# Antibody mutations at an acidic loop and an alanine-rich helix

This site on a helix-turn-helix transcriptional regulator from Streptomyces poses two chemical problems. A binder must cover a helical face rich in small nonpolar side chains while accommodating a neighboring acidic loop, whose charges are costly to remove from water.

Target sequence: MSDLEGWITSEEACARLGIAWRTLYNHHRNTPDFPQPRKIGRTLLWPTAELAAWRIKHPARERKGDE

Starting antibody Fv: VH: QVQLVQSGAEVKKPGSSVKVSCKASGGAFVIFAHHWVRQAPGQGLEWIGRIIAFFDTINYNQKFKGRATITADKSTSTAYMELSSLRSEDTAVYYCARYENWRGKVPIYWGQGTLVTVSS VL: QIQLTQSPSSLSASVGDRVTITCSASSSVSYIYWYQQKPGKAPKAWIYYTDNLQSGVPSRFSGSGSGTDYTLTISSLQPEDFATYYCQQSSSTSSTFGGGTKVEIK

Modelled complex:
């Protein structure tokens, strides 16, 4: 898979946002302003700066069970 | 309009350290990567490293690992690059550059450069 | 670490000539950035993601390539195109620049 500056894997996105995979997937499907990933080959990649901007607008709240 | 303003020229002795600053105006400093690149006189561009301040993601050129330290101050929108154990070969213009990867486009903005001269 | 080799290191050409600069990577990369630099000035972003012109770059410039082999082409060289051109690869963890190609106008 291509290694792209400015784009990160789902695993990296979860780590940087501090969320579980299921929470990332839920945002992808159900959160209207969540950044749009792109599929490159077989890998889903997330735009790093857009994830940061989204988290700034939506600060982490205490979320039991998301870890 | 994004502007990157770097600190002024410095003259340093071998064995010392230098810390170059890069103050960003305009745009969202913390979400975009800020790169450090140097250019020795008559030579090409050499990548030193980059930082994404919001995520504390820092990457270094292996050549500079152990001598270069890249940091950011989110409150002043300022990136820093410190190079220790200076040698004459470190004489160069040091640039910061912001890569604004956003929705498939990558505008890139460069600071004016900081000349660091290492001489005995 | 991926090495980028630019060819030629310098060239001299006449106004109106077609100029091609190559950038070869030691292993496959996803894309290349290109920069134009004139003496005494900071580099200017020129092409991003292999073939997208930055704002304000004249349409006589184009980029192409994939894998390990990339090119920057100037279809009809103009006097203001005198500069050194650098390629850059950038991954999620590291980046490298090519050695540069100096373009001189006869």

Numbering is sequential along each chain and follows no antibody scheme. All structures and binding outcomes here come from computation rather than experiment.

## Step 1: heavy-chain F55S and Y99V

Heavy-chain F55 rests against target R16, T48, L51 and A52, while Y99 grazes target E5. The predicted binding verdict is worse, and the starting design stays. V99 now contacts E5, but S55 only brushes R16. Lost aromatic packing is a plausible cause, although neither mutation is isolated.

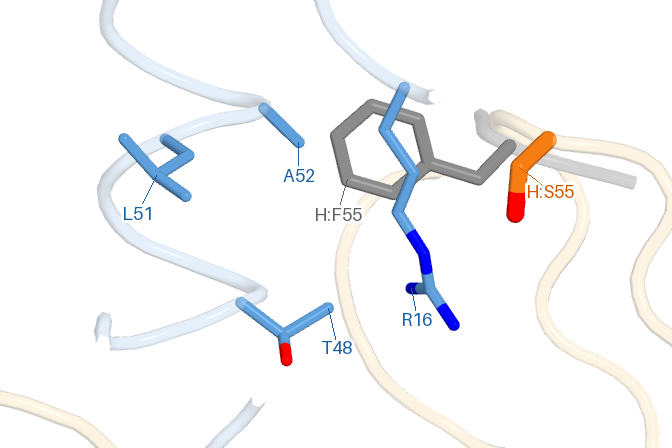
Heavy-chain F55S is shown with the old side chain gray, the new one orange, and target R16, T48, L51 and A52 blue. In every panel, a dashed line is a polar contact in that particular model; the discussion ignores those that don't recur across predictions.

## Step 2: heavy-chain N101H

Heavy-chain N101, in CDR-H3, skims target E5, G6, W7 and A49. Predicted binding by the variant surpasses that of the starting design, and N101H is carried forward. H101 settles against E5 and G6, suggesting that its larger ring fills space beside the loop, where glycine leaves the backbone exposed.

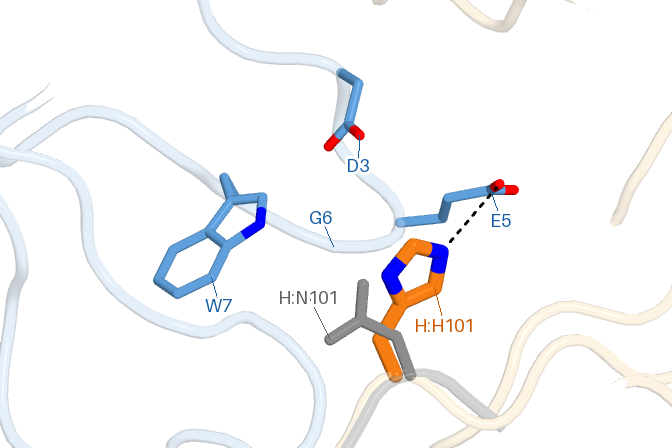
Heavy-chain N101H appears with target D3, E5, G6 and W7.

## Step 3: heavy-chain H101D and R103H

Heavy-chain H101 lies against target E5 and G6, and the R103 backbone hydrogen-bonds to target E50. As far as predicted binding goes, the pair is strongly detrimental and is dropped. H103 keeps the backbone bond and adds contact with E50, but D101 scarcely reaches the loop. Looser packing and a carboxylate near E5 may both contribute.

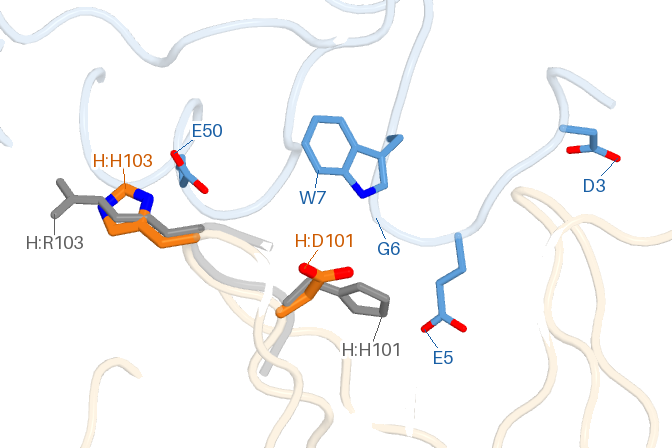
Heavy-chain H101D and R103H appear with target D3, E5, G6, W7 and E50.

## Step 4: heavy-chain F54I and light-chain S90Y

Heavy-chain F54 covers target A52, R55 and I56, while light-chain S90 grazes target E5. The computed verdict is much worse binding, so neither mutation is kept. I54 loses R55, and Y90 presses against target L4 and E5. Reduced helix coverage or crowding at the loop could be responsible.

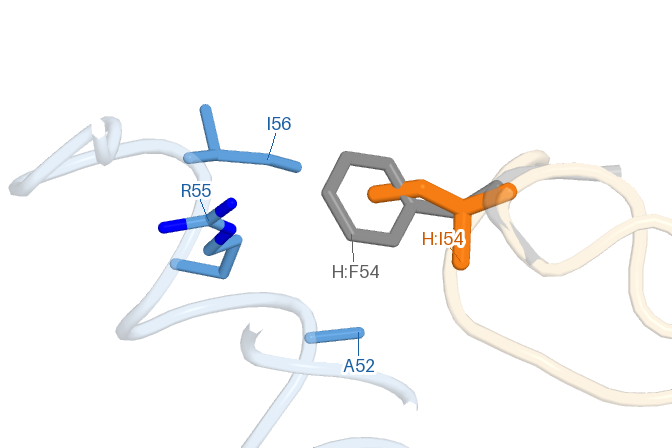
Heavy-chain F54I appears with target A52, R55 and I56.

## Step 5: heavy-chain F55W

Heavy-chain F55, in CDR-H2, contacts target R16, T48 and A52. Modelled binding resembles that of the best design so far, and F55 stays. W55 reaches target L51 and hydrogen-bonds to the T48 backbone, but heavy-chain T57 loses its hydrogen bond to R16. These changes may cancel.

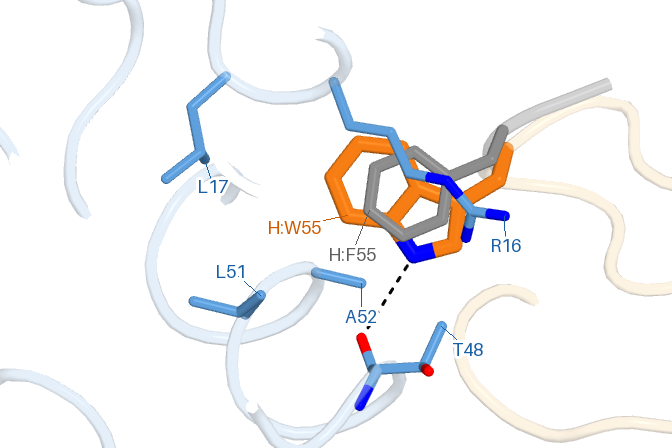
Heavy-chain F55W appears with target R16, L17, T48, L51 and A52.

## Step 6: light-chain V29I

Light-chain V29, in CDR-L1, makes no persistent contact with the target. For predicted binding, the mutation is neutral and is not retained. I29 also stays clear, so its extra carbon probably has nothing to engage.

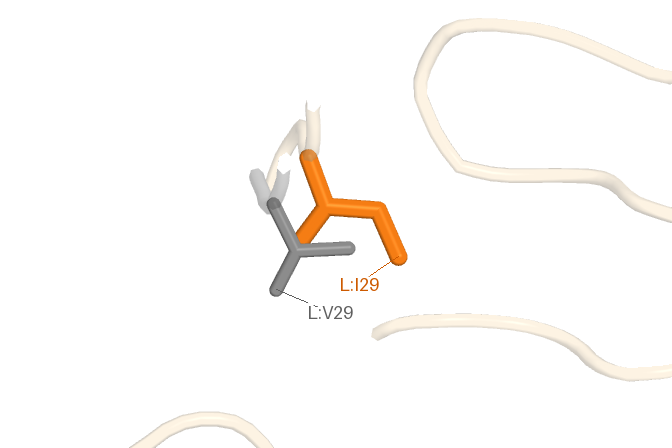
Light-chain V29I appears with no target residue close enough to draw.

## Step 7: heavy-chain I31M and H35R

Heavy-chain I31 sits on target A49, A52 and A53, and H35 hydrogen-bonds to target E5. Predicted binding worsens sharply, and the pair is discarded. R35 forms a salt bridge with E5, while M31 retains only A53. The bridge may fail to repay the lost packing, or arginine may be too bulky here.

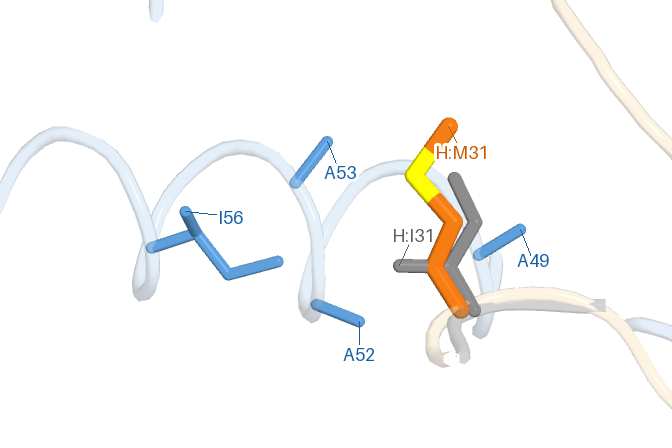
Heavy-chain I31M appears with target A49, A52, A53 and I56.

## Step 8: heavy-chain R103K and light-chain S92R

Heavy-chain R103 bonds to target E50 through its backbone, and light-chain S92 brushes target D3 and L4. Computed binding is close to that of the best design so far, which stands. K103 preserves the backbone bond, and R92's new contacts include salt bridges to target D3 and E12. The cost of desolvating and ordering these charges may offset their attraction.

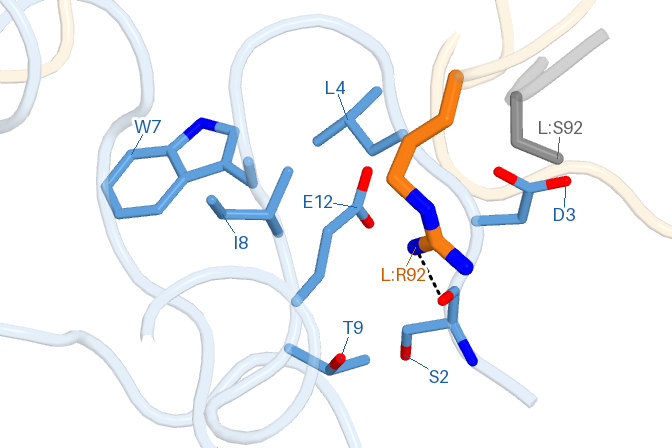
Light-chain S92R appears with target residues including S2, D3, W7, I8 and E12.

## Step 9: light-chain Y49F and S91E

Light-chain Y49 hydrogen-bonds to target W7, while S91 lightly touches target D3. The pair is detrimental to predicted binding and is dropped. F49 meets W7 without the bond, E91 grazes target S2, and heavy-chain H101 trades target E5 for other contacts. The missing hydroxyl and the added negative charge are both possible causes.

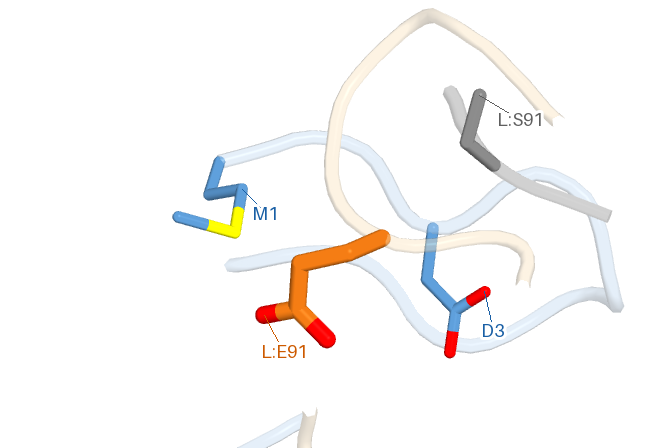
Light-chain S91E appears with target M1 and D3.

## Step 10: heavy-chain N59Y and light-chain Y31R

Neither heavy-chain N59 nor light-chain Y31 holds a lasting target contact in the best design so far. The predicted verdict is steady binding, and neither mutation is adopted. Y59 skims target R16, while R31 rests on target L4 near target R38. Repulsion between R31 and R38 may offset the added packing.

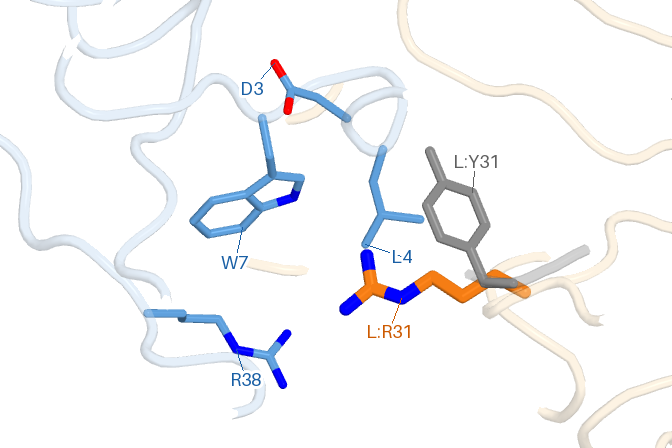
Light-chain Y31R appears with target D3, L4, W7 and R38.

## Step 11: light-chain S30Y and Y31D

Light-chain S30 just reaches target M1, and Y31 has no consistent partner. Expected binding resembles that of the best design so far, so both mutations are set aside. Y30 lies against target S2, L4 and I40, while D31 grazes L4. Contacts from this part of CDR-L1 may contribute little.

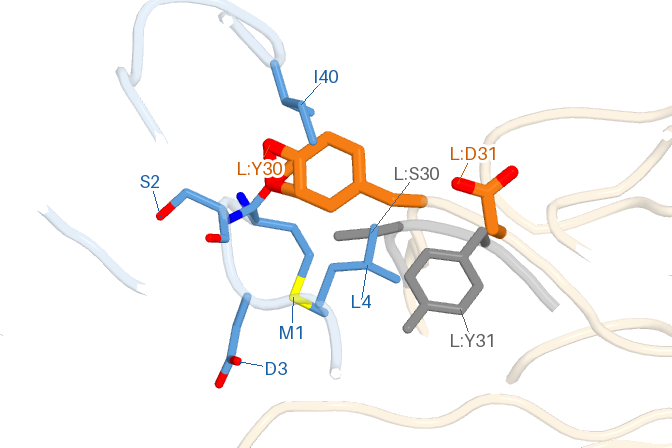
Light-chain S30Y and Y31D appear with target M1, S2, D3, L4 and I40.

## Step 12: heavy-chain R50S and F55W

Heavy-chain R50 forms a salt bridge with target E5, and F55 contacts target R16, T48 and A52. As far as predicted binding goes, the pair is beneficial and is carried forward. S50 gives up the bridge, while W55 again reaches target L51 and bonds to the T48 backbone.

Because F55W alone is neutral in step 5, the gain points to R50S, at least alongside W55. Removing arginine may relieve crowding or a desolvation cost, although the contacts do not establish this.

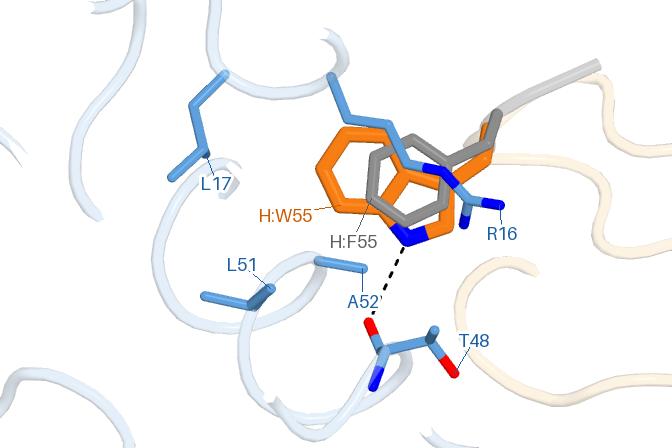
Heavy-chain F55W appears with target R16, L17, T48, L51 and A52.

## Step 13: heavy-chain F54E

Heavy-chain F54 spans target A52, R55 and I56. The modelled verdict is worse binding, and F54 stays. E54 keeps A52 and I56 but loses R55 despite their opposite charges. Isoleucine loses the same contact in step 4, suggesting that a broad ring suits this patch.

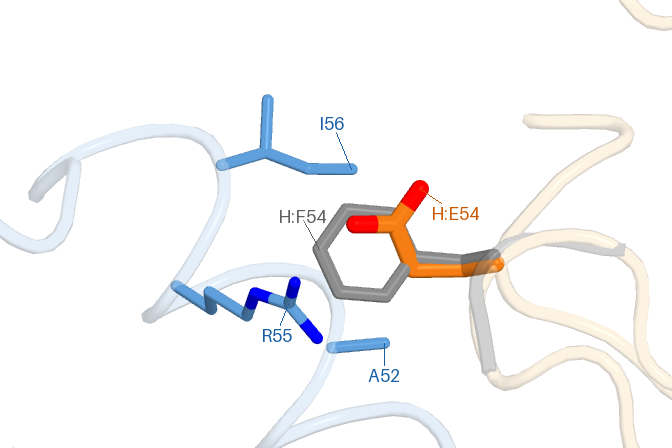
Heavy-chain F54E appears with target A52, R55 and I56.

## Step 14: heavy-chain W102H

Heavy-chain W102, in CDR-H3, covers target A49, E50 and A53. Predicted binding trails far behind that of the best design so far, and W102 is retained. H102 contacts only E50. The smaller, more polar ring probably leaves both alanine methyl groups less well buried.

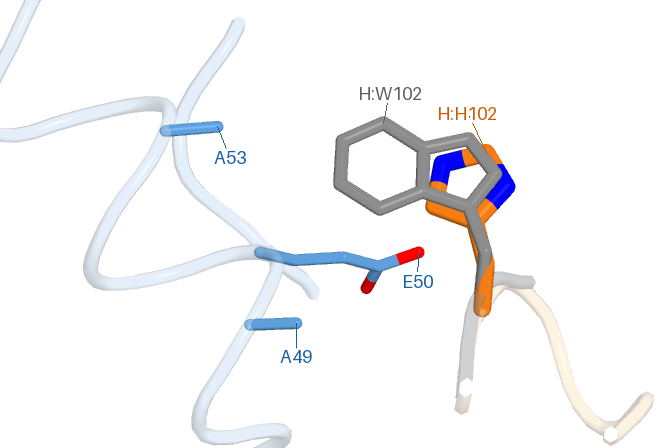
Heavy-chain W102H appears with target A49, E50 and A53.

## Step 15: light-chain S92M

Light-chain S92, in CDR-L3, rests against target D3. For computed binding, the mutation is neutral and is not kept. M92 has the same partner, and the acidic loop probably offers little to a longer nonpolar side chain.

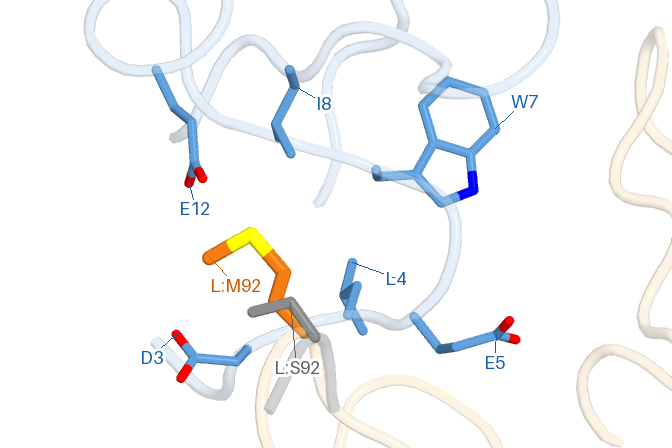
Light-chain S92M appears with target D3, L4, E5, W7, I8 and E12.

## Step 16: light-chain S92T

Threonine adds a methyl group to light-chain S92, beside target D3. Predicted binding holds steady, and serine stays. T92 keeps the D3 contact, while light-chain S30 loses touch with target L4. Together with the arginine and methionine variants, this suggests a tolerant position.

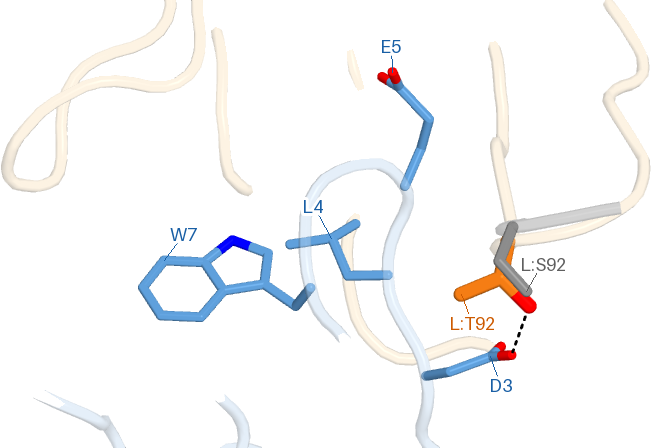
Light-chain S92T appears with target D3, L4, E5 and W7.

## Step 17: heavy-chain A28N and P107D

Heavy-chain A28 in CDR-H1 and P107 in CDR-H3 both lack stable target contacts. Modelled binding surpasses that of the best design so far, and both mutations are carried forward. Neither new residue engages the target, so the contacts leave the gain unexplained. An effect on loop conformation is possible.

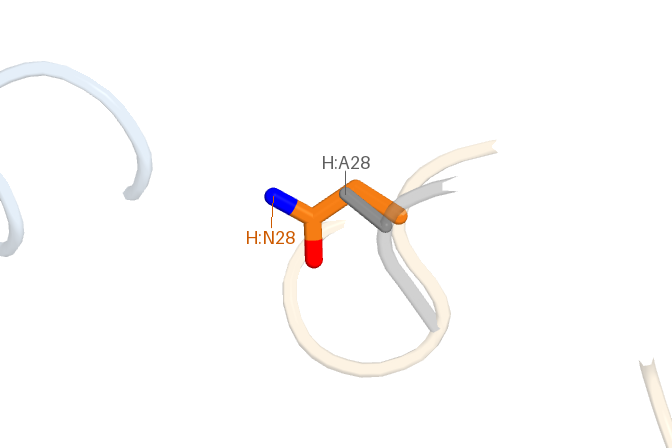
Heavy-chain A28N appears with no target residue close enough to draw.

## Step 18: heavy-chain I31Y and light-chain S91E

Heavy-chain I31 covers target A49, A52 and A53, and light-chain S91 contacts target D3. The pair is strongly detrimental to predicted binding and is dropped. Heavy-chain Y31 adds target I56, but E91 leaves D3, and heavy-chain H35 and light-chain S90 lose hydrogen bonds to target E5. Repulsion between E91 and the acidic loop would also fit step 9, although S91E is never tested alone.

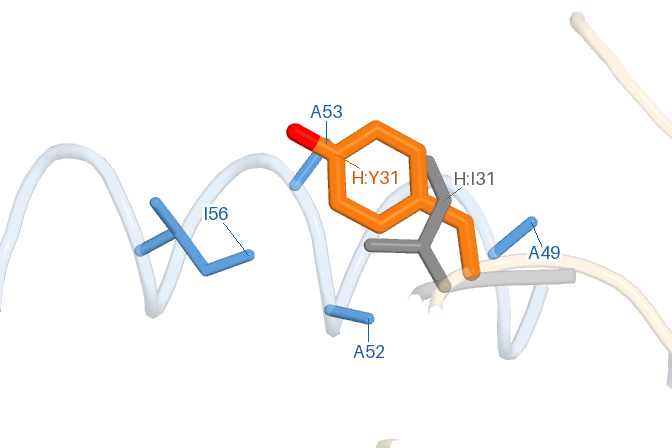
Heavy-chain I31Y appears with target A49, A52, A53 and I56.

## The final design and what the target wants

The best design overall comes from step 17 and carries heavy-chain A28N, R50S, F55W, N101H and P107D. Its predicted binding is far better than that of the start, and its interface is modelled with confidence.

Final sequence: VH: QVQLVQSGAEVKKPGSSVKVSCKASGGNFVIFAHHWVRQAPGQGLEWIGSIIAFWDTINYNQKFKGRATITADKSTSTAYMELSSLRSEDTAVYYCARYEHWRGKVDIYWGQGTLVTVSS VL: QIQLTQSPSSLSASVGDRVTITCSASSSVSYIYWYQQKPGKAPKAWIYYTDNLQSGVPSRFSGSGSGTDYTLTISSLQPEDFATYYCQQSSSTSSTFGGGTKVEIK

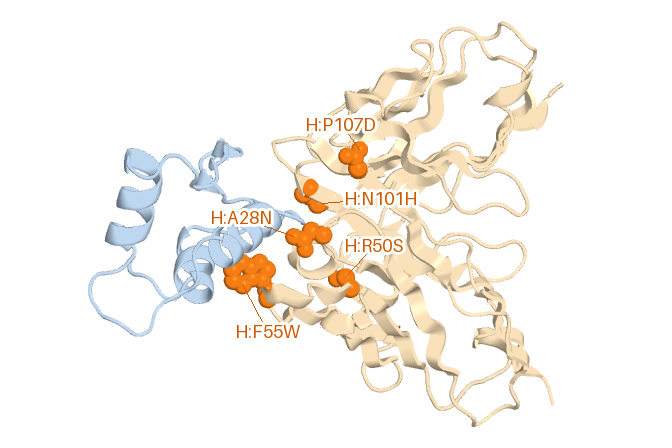
The final complex shows the target in pale blue and the binder in pale orange, with mutated side chains as orange spheres.

On the target helix, the predictions favor broad nonpolar coverage: heavy-chain I31, F32 and W102 over the alanines, F54 across target A52, R55 and I56, and a large aromatic residue at heavy-chain position 55. At the acidic loop, they favor largely uncharged polar partners, namely heavy-chain H35 and H101 and light-chain Y49, S90 and S91. Heavy-chain position 103 bonds through its backbone, while light-chain positions 30, 31 and 92 appear tolerant.

The predictions argue against smaller or more polar replacements for the helix-facing aromatics and, less certainly, against acidic residues at heavy-chain 101 or light-chain 91. They give no reason to pursue salt bridges for their own sake, since no variant that adds one improves predicted binding.